Q: A phenylalanine on a loop is the only aromatic residue at this site on 7,8-dihydroneopterin aldolase. The target sequence is: MPTRRIILSGLALDARIGILEHERRATQPLHVDAEFDVDIQRSVDDHDIHSVLDYRRLREAIVEECTQAHVNLIETLSEQVAARLLADFQEIRALRLRISKPMAFSDCAAVGVEIQITR

The starting minibinder, 70 residues long, is: DNFEIERYFFMIYTKEQLKKYNINSLDKLKELAAKNGIKKEQEPEEEGGEIIFSASFEKLMKLREKILEQ

A model of the two together, with the target as the first chain:
Amino acid sequence: MPTRRIILSGLALDARIGILEHERRATQPLHVDAEFDVDIQRSVDDHDIHSVLDYRRLREAIVEECTQAHVNLIETLSEQVAARLLADFQEIRALRLRISKPMAFSDCAAVGVEIQITR
Amino acid sequence: DNFEIERYFFMIYTKEQLKKYNINSLDKLKELAAKNGIKKEQEPEEEGGEIIFSASFEKLMKLREKILEQ
Repeated sequence: MPTRRIILSGLALDARIGILEHERRATQPLHVDAEFDVDIQRSVDDHDIHSVLDYRRLREAIVEECTQAHVNLIETLSEQVAARLLADFQEIRALRLRISKPMAFSDCAAVGVEIQITR
Repeated sequence: DNFEIERYFFMIYTKEQLKKYNINSLDKLKELAAKNGIKKEQEPEEEGGEIIFSASFEKLMKLREKILEQ
């Protein structure tokens, strides 16, 4: 089955995430990277945005899910984001989603979780 | 519908951060990771000056402790 891969790389946002007192009181930087293998439904038409999955909608869904409420664990957030994307975009056949906290530890650059889902 | 789901944790270091802990070669880092149960599917890879470990959270935290002890 033919698919197209959409890549969203280096999405930076501020989210309320974590169990620590200071994490509950304020947002912190969160980085999201995603790859979407999507079914090709029709030929690309340079004059019709509806001929392709609009990646702006993918970005919007991720940002909304990451910022709409406090989440305690990045594992939970990754599952919530993945569930939202698969529910809203039936054409996604495979999803690779990485969520990281670049400020979790001062001795490393980031810690995070990756989730991979195939229909 | 049926979904196949895989999840793992990752940790990222820069070379500059590792130098602070006397880890000046990728070979030393690979050796340290291997002693703490991080193997081929979780091996550190050098990409653009960042080194990425993938494993269970517990294994990553153990590796971090060993890095801090260097």

How do they meet?

A: The binder's first strand pairs with the target strand running from A109 to T118, while binder helices meet the target loop bearing that phenylalanine, F105. Every structure and outcome here is computed, and none is measured. Each candidate is compared with the parent sequence, the best design so far.

Q: Binder Y13, on the first strand, hydrogen-bonds to target D107 and lies against D107 and C108. What does Y13->W do?

A: It is predicted to be very damaging. No reliable bound arrangement emerges, so there are no new contacts to read. The larger ring may fit poorly in this particular parent sequence.

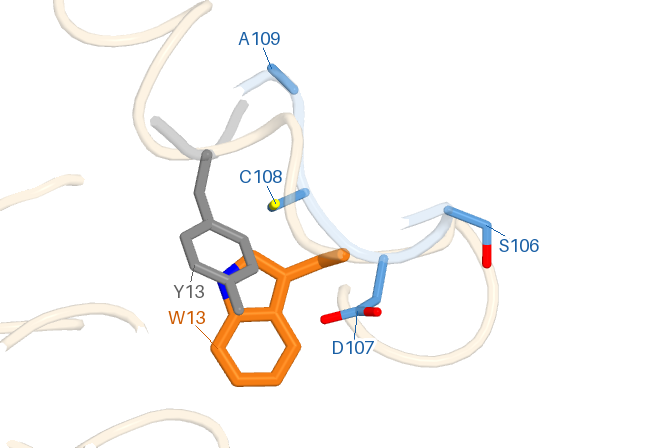
Y13->W is overlaid on the parent's pose near target D107 and C108, with the old side chain gray, the new one orange and target residues blue. Only one of the repeated predictions is pictured each time, with dashes for its possible hydrogen bonds; only those that persist from model to model count as bonds in the text.

Q: And Y13->D, at the same spot?

A: This candidate also ranks far lower and cannot be placed with confidence. Aspartate removes the ring and probably brings a negative charge close to target D107.

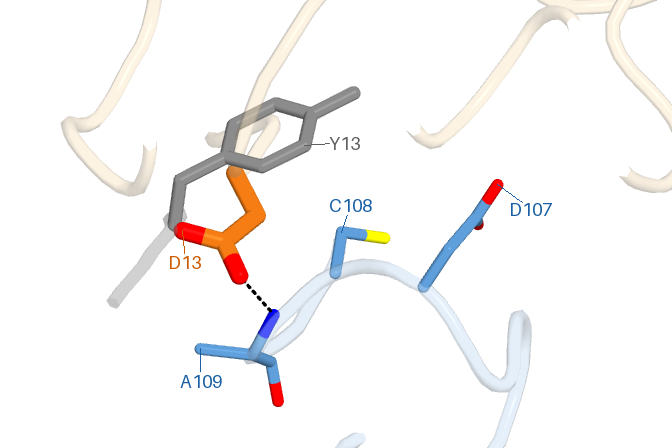
Y13->D is shown with target D107, C108 and A109.

Q: Binder E6 makes a backbone hydrogen bond with target Q116. What about E6->P?

A: The mutation is expected to reduce affinity. Proline keeps a backbone bond and touches Q116, and binder D1 gains a salt bridge to target R119, but binder E4 loses its bond to target T118. Proline's constrained backbone probably disturbs the neighboring strand pairing.

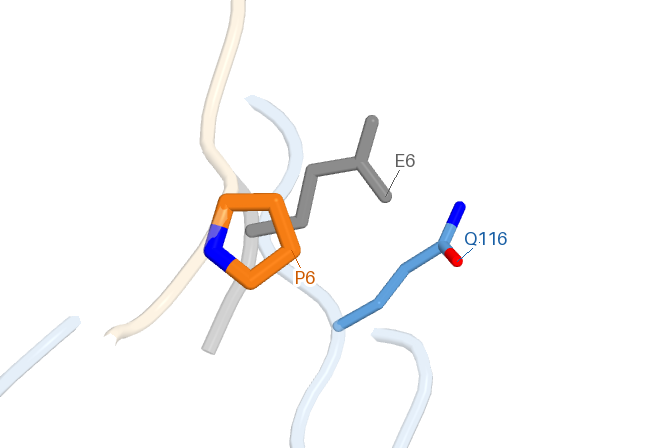
E6->P appears beside target Q116.

Q: Binder F3, in a loop, touches target L86, I117 and R119. Binder R64, on the third helix, rests on target F105 and salt-bridges D107. How does F3->A/R64->M fare?

A: It is a far poorer predicted binder, with no dependable placement. Losing the aromatic ring, the positive charge or both could be responsible.

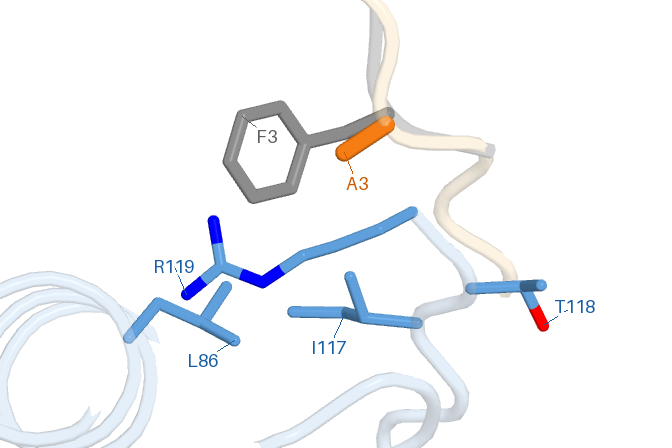
F3->A is shown among target L86, I117 and R119.

Q: On the binder strand, R7 salt-bridges target E79 and touches V113, while F9 meets target E75 and V113. What follows from R7->V/F9->M?

A: The pair is predicted to be tolerated, without displacing the parent sequence. Valine contacts target I115, and methionine reaches E75, G112 and V113. The salt bridge may be dispensable, or the new packing may offset its loss.

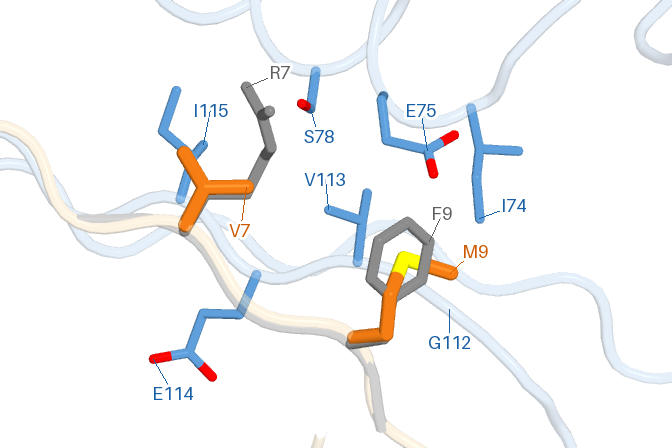
R7->V/F9->M is shown with target E75, G112, V113 and I115.

Q: Binder I12 lies against target A109 and A110 and bonds to their backbones. What if it changes along with R7, in R7->H/I12->P?

A: That is predicted to diminish binding. Histidine trades the salt bridge for contact with target I115. Proline, lacking an amide hydrogen, loses the A110 bond, and binder Y13 parts from target D107. Despite new contacts from binder M11 and E45, frayed pairing is a plausible cause, though neither mutation is isolated.

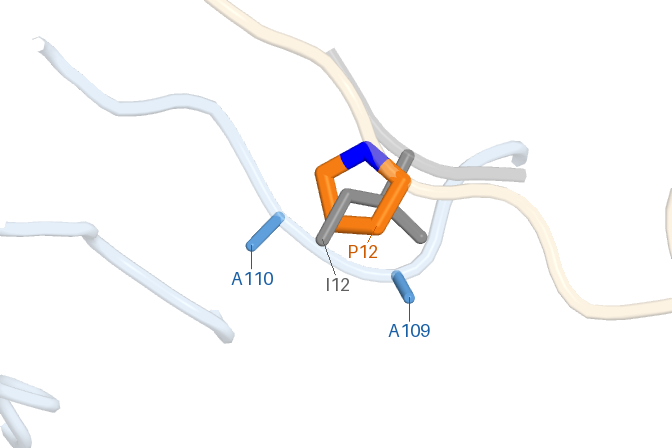
I12->P appears with target A109 and A110.

Q: Binder E4 and E6 pair with the backbone of target T118 and Q116. What does E4->G/E6->R change?

A: The candidate ranks about level, so the parent sequence stays. Both backbone bonds persist, suggesting that these positions work mainly through their main chain.

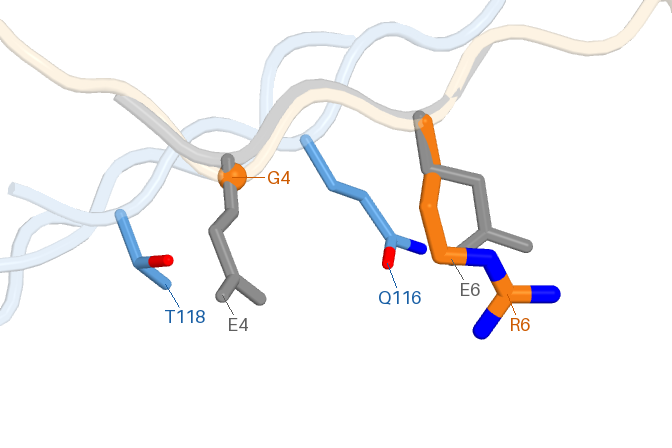
E4->G/E6->R is shown opposite target Q116 and T118.

Q: Binder Y8 rests against target E114 and hydrogen-bonds to it through both backbone and side chain. How about R7->L/Y8->R, which also replaces the partner of target E79?

A: Predicted affinity is essentially unchanged, and the mutations are not kept. Leucine touches target E75 and V113. The new arginine retains the backbone bond and salt-bridges E114, while binder E47 pairs with target R98. Gains and losses may cancel.

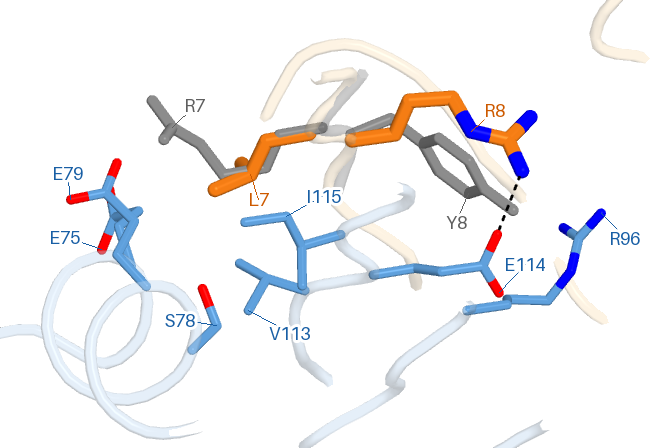
R7->L/Y8->R is drawn with target E75, E79, V113 and E114.

Q: Binder Q17, on the first helix, hydrogen-bonds to the backbone of target C108 and A109. What happens with E6->V/Q17->Y?

A: It ranks lower. Valine preserves the backbone bond to target Q116, but tyrosine gives up glutamine's bonds and leans on target D107, which binder Y13 no longer contacts. Binder M11 shifts from target C108 to V111. Disruption around the loop seems the likelier cause, although the mutations come together.

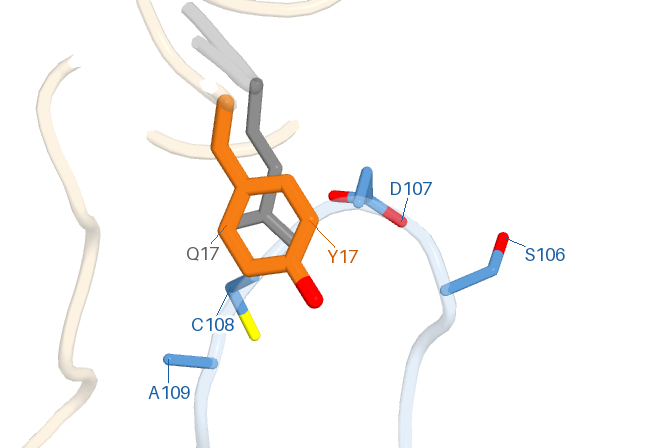
Q17->Y is shown near target D107, C108 and A109.

Q: Binder S54, on the third strand, has no lasting contact with the target. What comes of Y8->S/S54->F, which also replaces the tyrosine on target E114?

A: The result is a better predicted binder and becomes the parent sequence. Serine keeps the backbone bond, and F54 now lies against E114. Binder E47 gains a salt bridge to target R98, while binder Y13 loses its hydrogen bond to D107. The small serine may make room for a ring arriving from another strand, but the credit belongs to the pair.

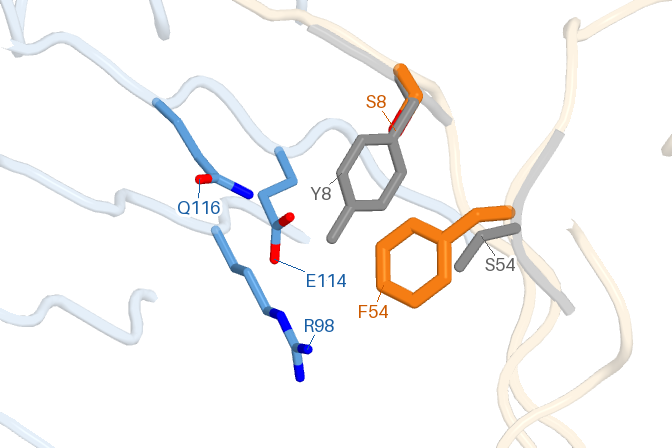
Y8->S/S54->F appears with target R98, E114 and Q116.

Q: Binder Y13 still touches target D107 and C108, and binder F54 touches E114. What about Y13->N/F54->L?

A: This is expected to reduce affinity sharply. Leucine still meets E114, but asparagine only grazes the loop, and the bridge from binder E47 to target R98 disappears. Position 13 may need a large ring, though the leucine could contribute to the drop.

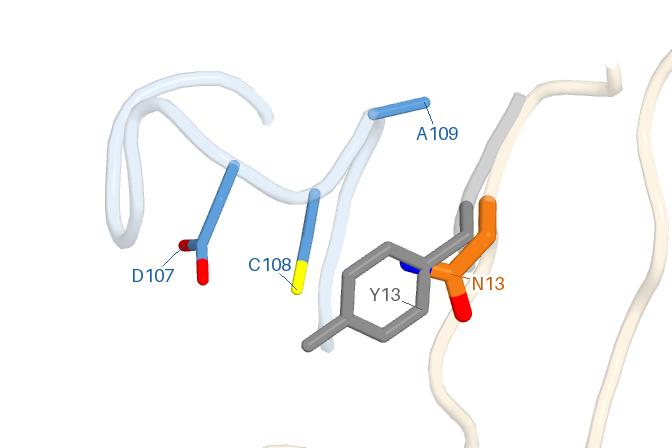
Y13->N is shown beside target D107, C108 and A109.

Q: E4->Q/R64->V alters the binder's backbone partner for target T118 and its arginine on target F105 and D107. Where does it rank?

A: Far lower. Glutamine keeps the backbone bond, whereas valine makes no consistent contact. Binder Y21 also leaves target D107, and binder Q17 loses its packing against A109. The likely explanation is that valine has neither the reach nor the charge to hold the loop.

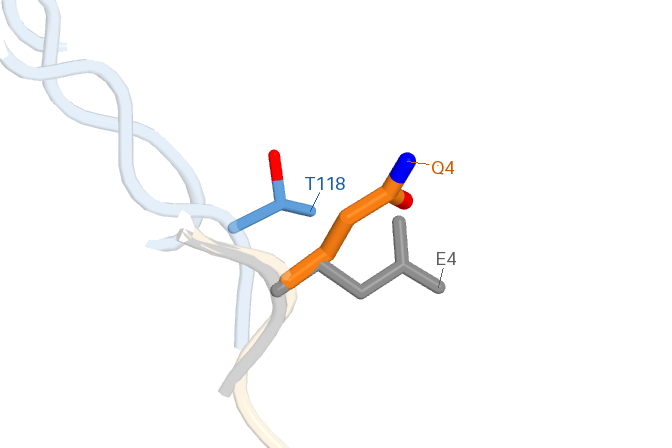
E4->Q is drawn opposite target T118.

Q: Binder I5 sits against target I115 and I117. What does I5->N do?

A: It is predicted to be damaging. Asparagine touches only I117, and a polar amide is probably a poor match for this hydrophobic patch.

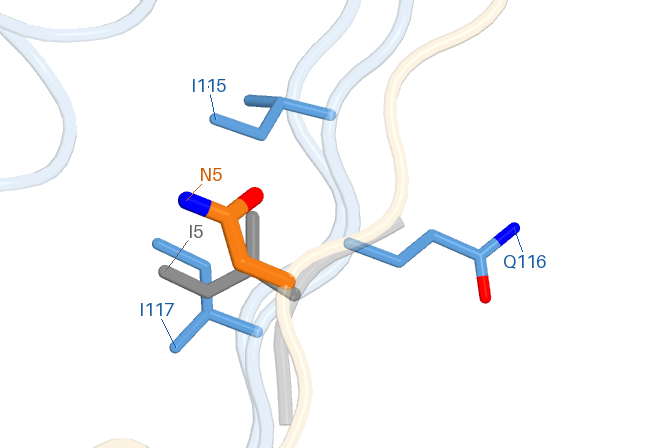
I5->N is shown with target I115, Q116 and I117.

Q: And I5->F/E6->S, at that patch and the adjacent backbone bond to target Q116?

A: Predicted binding holds about steady, and the parent sequence is retained. Phenylalanine covers both target isoleucines, serine keeps the bond, and binder R7 picks up target E75. Position 5 appears to need hydrophobic bulk more than one exact shape.

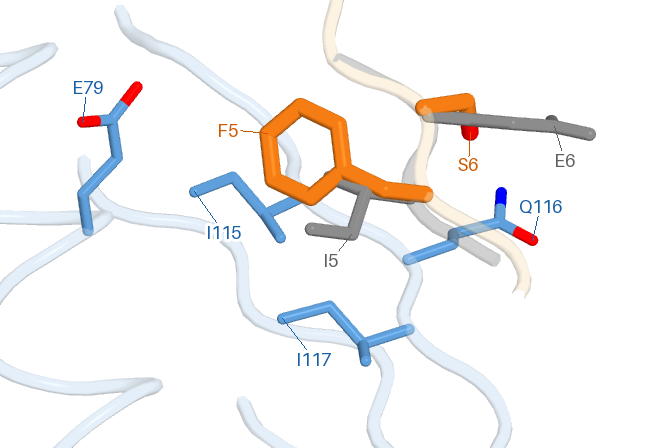
I5->F/E6->S appears with target E79, I115, Q116 and I117.

Q: What about R7->T alone, given the binder arginine's salt bridge to target E79?

A: It is predicted to be tolerated, though it is not carried forward. Threonine merely brushes target V113, E114 and I115. With so little replacing it, the salt bridge seems to contribute little.

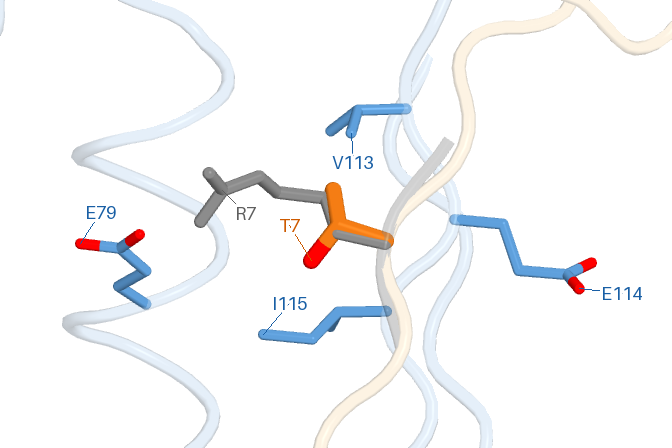
R7->T is shown near target E79, V113, E114 and I115.

Q: On the binder strand, M11 touches target C108, and E6 still pairs with Q116. How does E6->R/M11->I fare?

A: It is expected to enhance affinity, and both mutations enter the parent sequence. Arginine keeps the backbone bond. Isoleucine contacts target C108 and V111, and binder F10 also reaches V111. A beta-branched residue suits a strand and may fill this spot better. E6->R appears earlier in a neutral pair, which points toward the isoleucine without proving it.

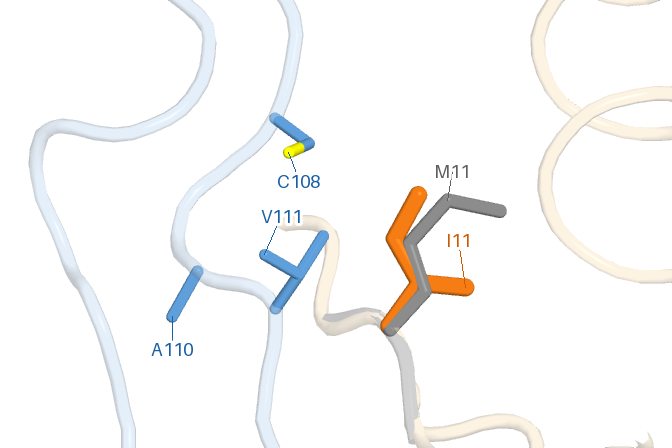
M11->I is drawn with target C108, A110 and V111.

Q: In this parent sequence, binder Y13 touches only target C108. What does Y13->W do here?

A: It is predicted to boost binding and is kept, although the same mutation ranks far lower in the starting design. Tryptophan still rests on C108. Elsewhere, binder Q42 hydrogen-bonds to target E114, binder E45 salt-bridges target R98, and binder R7 moves from target V113 to I115. Binder F10 loses target V111, and binder Y21 loses D107. The local contacts do not explain the reversal, but the intervening mutations may change how the larger ring is accommodated.

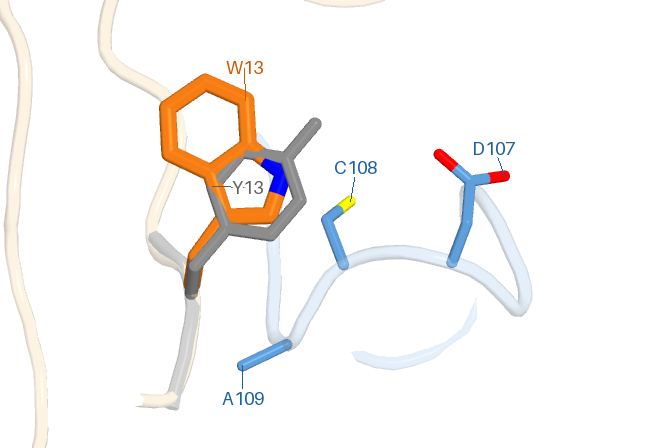
Y13->W is shown with target D107, C108 and A109.

Q: Binder E4 still has its backbone bond to target T118. What about E4->F?

A: The ranking hardly moves, and the parent sequence stands. Phenylalanine makes the same bond and adds no packing of its own, while binder R7 returns from target I115 to V113. The side chain at position 4 again seems unimportant.

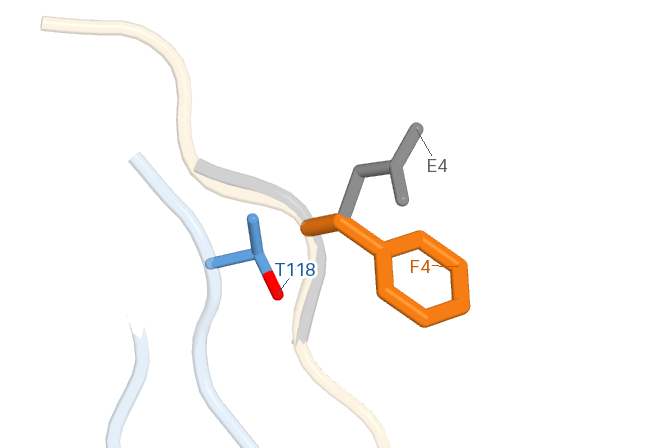
E4->F appears beside target T118.

Q: Binder F9 touches target E75 and V113, and binder L68, on the third helix, touches D107. What is the outcome of F9->T/L68->I?

A: It is a comparable predicted binder and is not adopted. Isoleucine keeps the D107 contact, while threonine only skims target G112 and V113. Binder Q42 and F54 lose target E114, and binder R7 loses I115. The contacts do not explain why these losses cost so little.

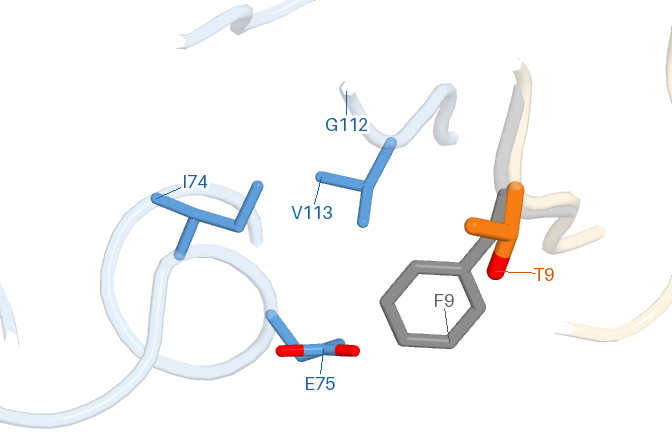
F9->T is shown among target I74, E75, G112 and V113.

Q: Which design ranks highest overall?

A: The one carrying E6->R/Y8->S/M11->I/Y13->W/S54->F. It is a far better predicted binder than the start, with a confidently modelled interface. Its sequence is: DNFEIRRSFFIIWTKEQLKKYNINSLDKLKELAAKNGIKKEQEPEEEGGEIIFFASFEKLMKLREKILEQ

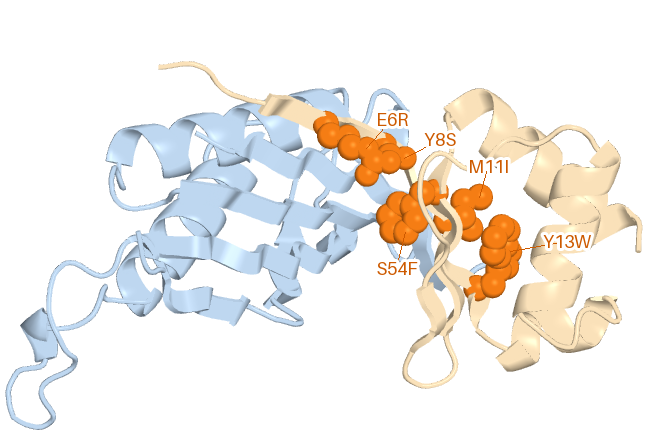
The final complex is shown with the target pale blue, the binder pale orange and the side chains that differ from the start as orange spheres.

Q: What does this target want from a binder?

A: The predictions favor continuous strand pairing, with binder positions 4, 6, 8, 10 and 12 bonding to the target backbone from T118 back to A109. Positions 4 and 6 accept varied side chains, but candidates with proline at 6 or 12 rank lower. Along that strand, they favor a hydrophobic residue at 5 against target I115 and I117, and isoleucine at 11, introduced with R6, against target C108 and V111. Serine at 8 with phenylalanine at 54 suits target E114, while binder positions 7 and 9 are permissive.

At the target loop, the predictions favor a large aromatic at binder position 13, with the choice of tyrosine or tryptophan depending on the rest of the sequence. On evidence from paired mutations, they also favor keeping binder Q17 for its bonds to the target backbone and binder R64 for target F105 and D107. Besides strand prolines, the changes to avoid are small polar residues at 5 or 13 and, probably, loss of the long, positive side chain at 64.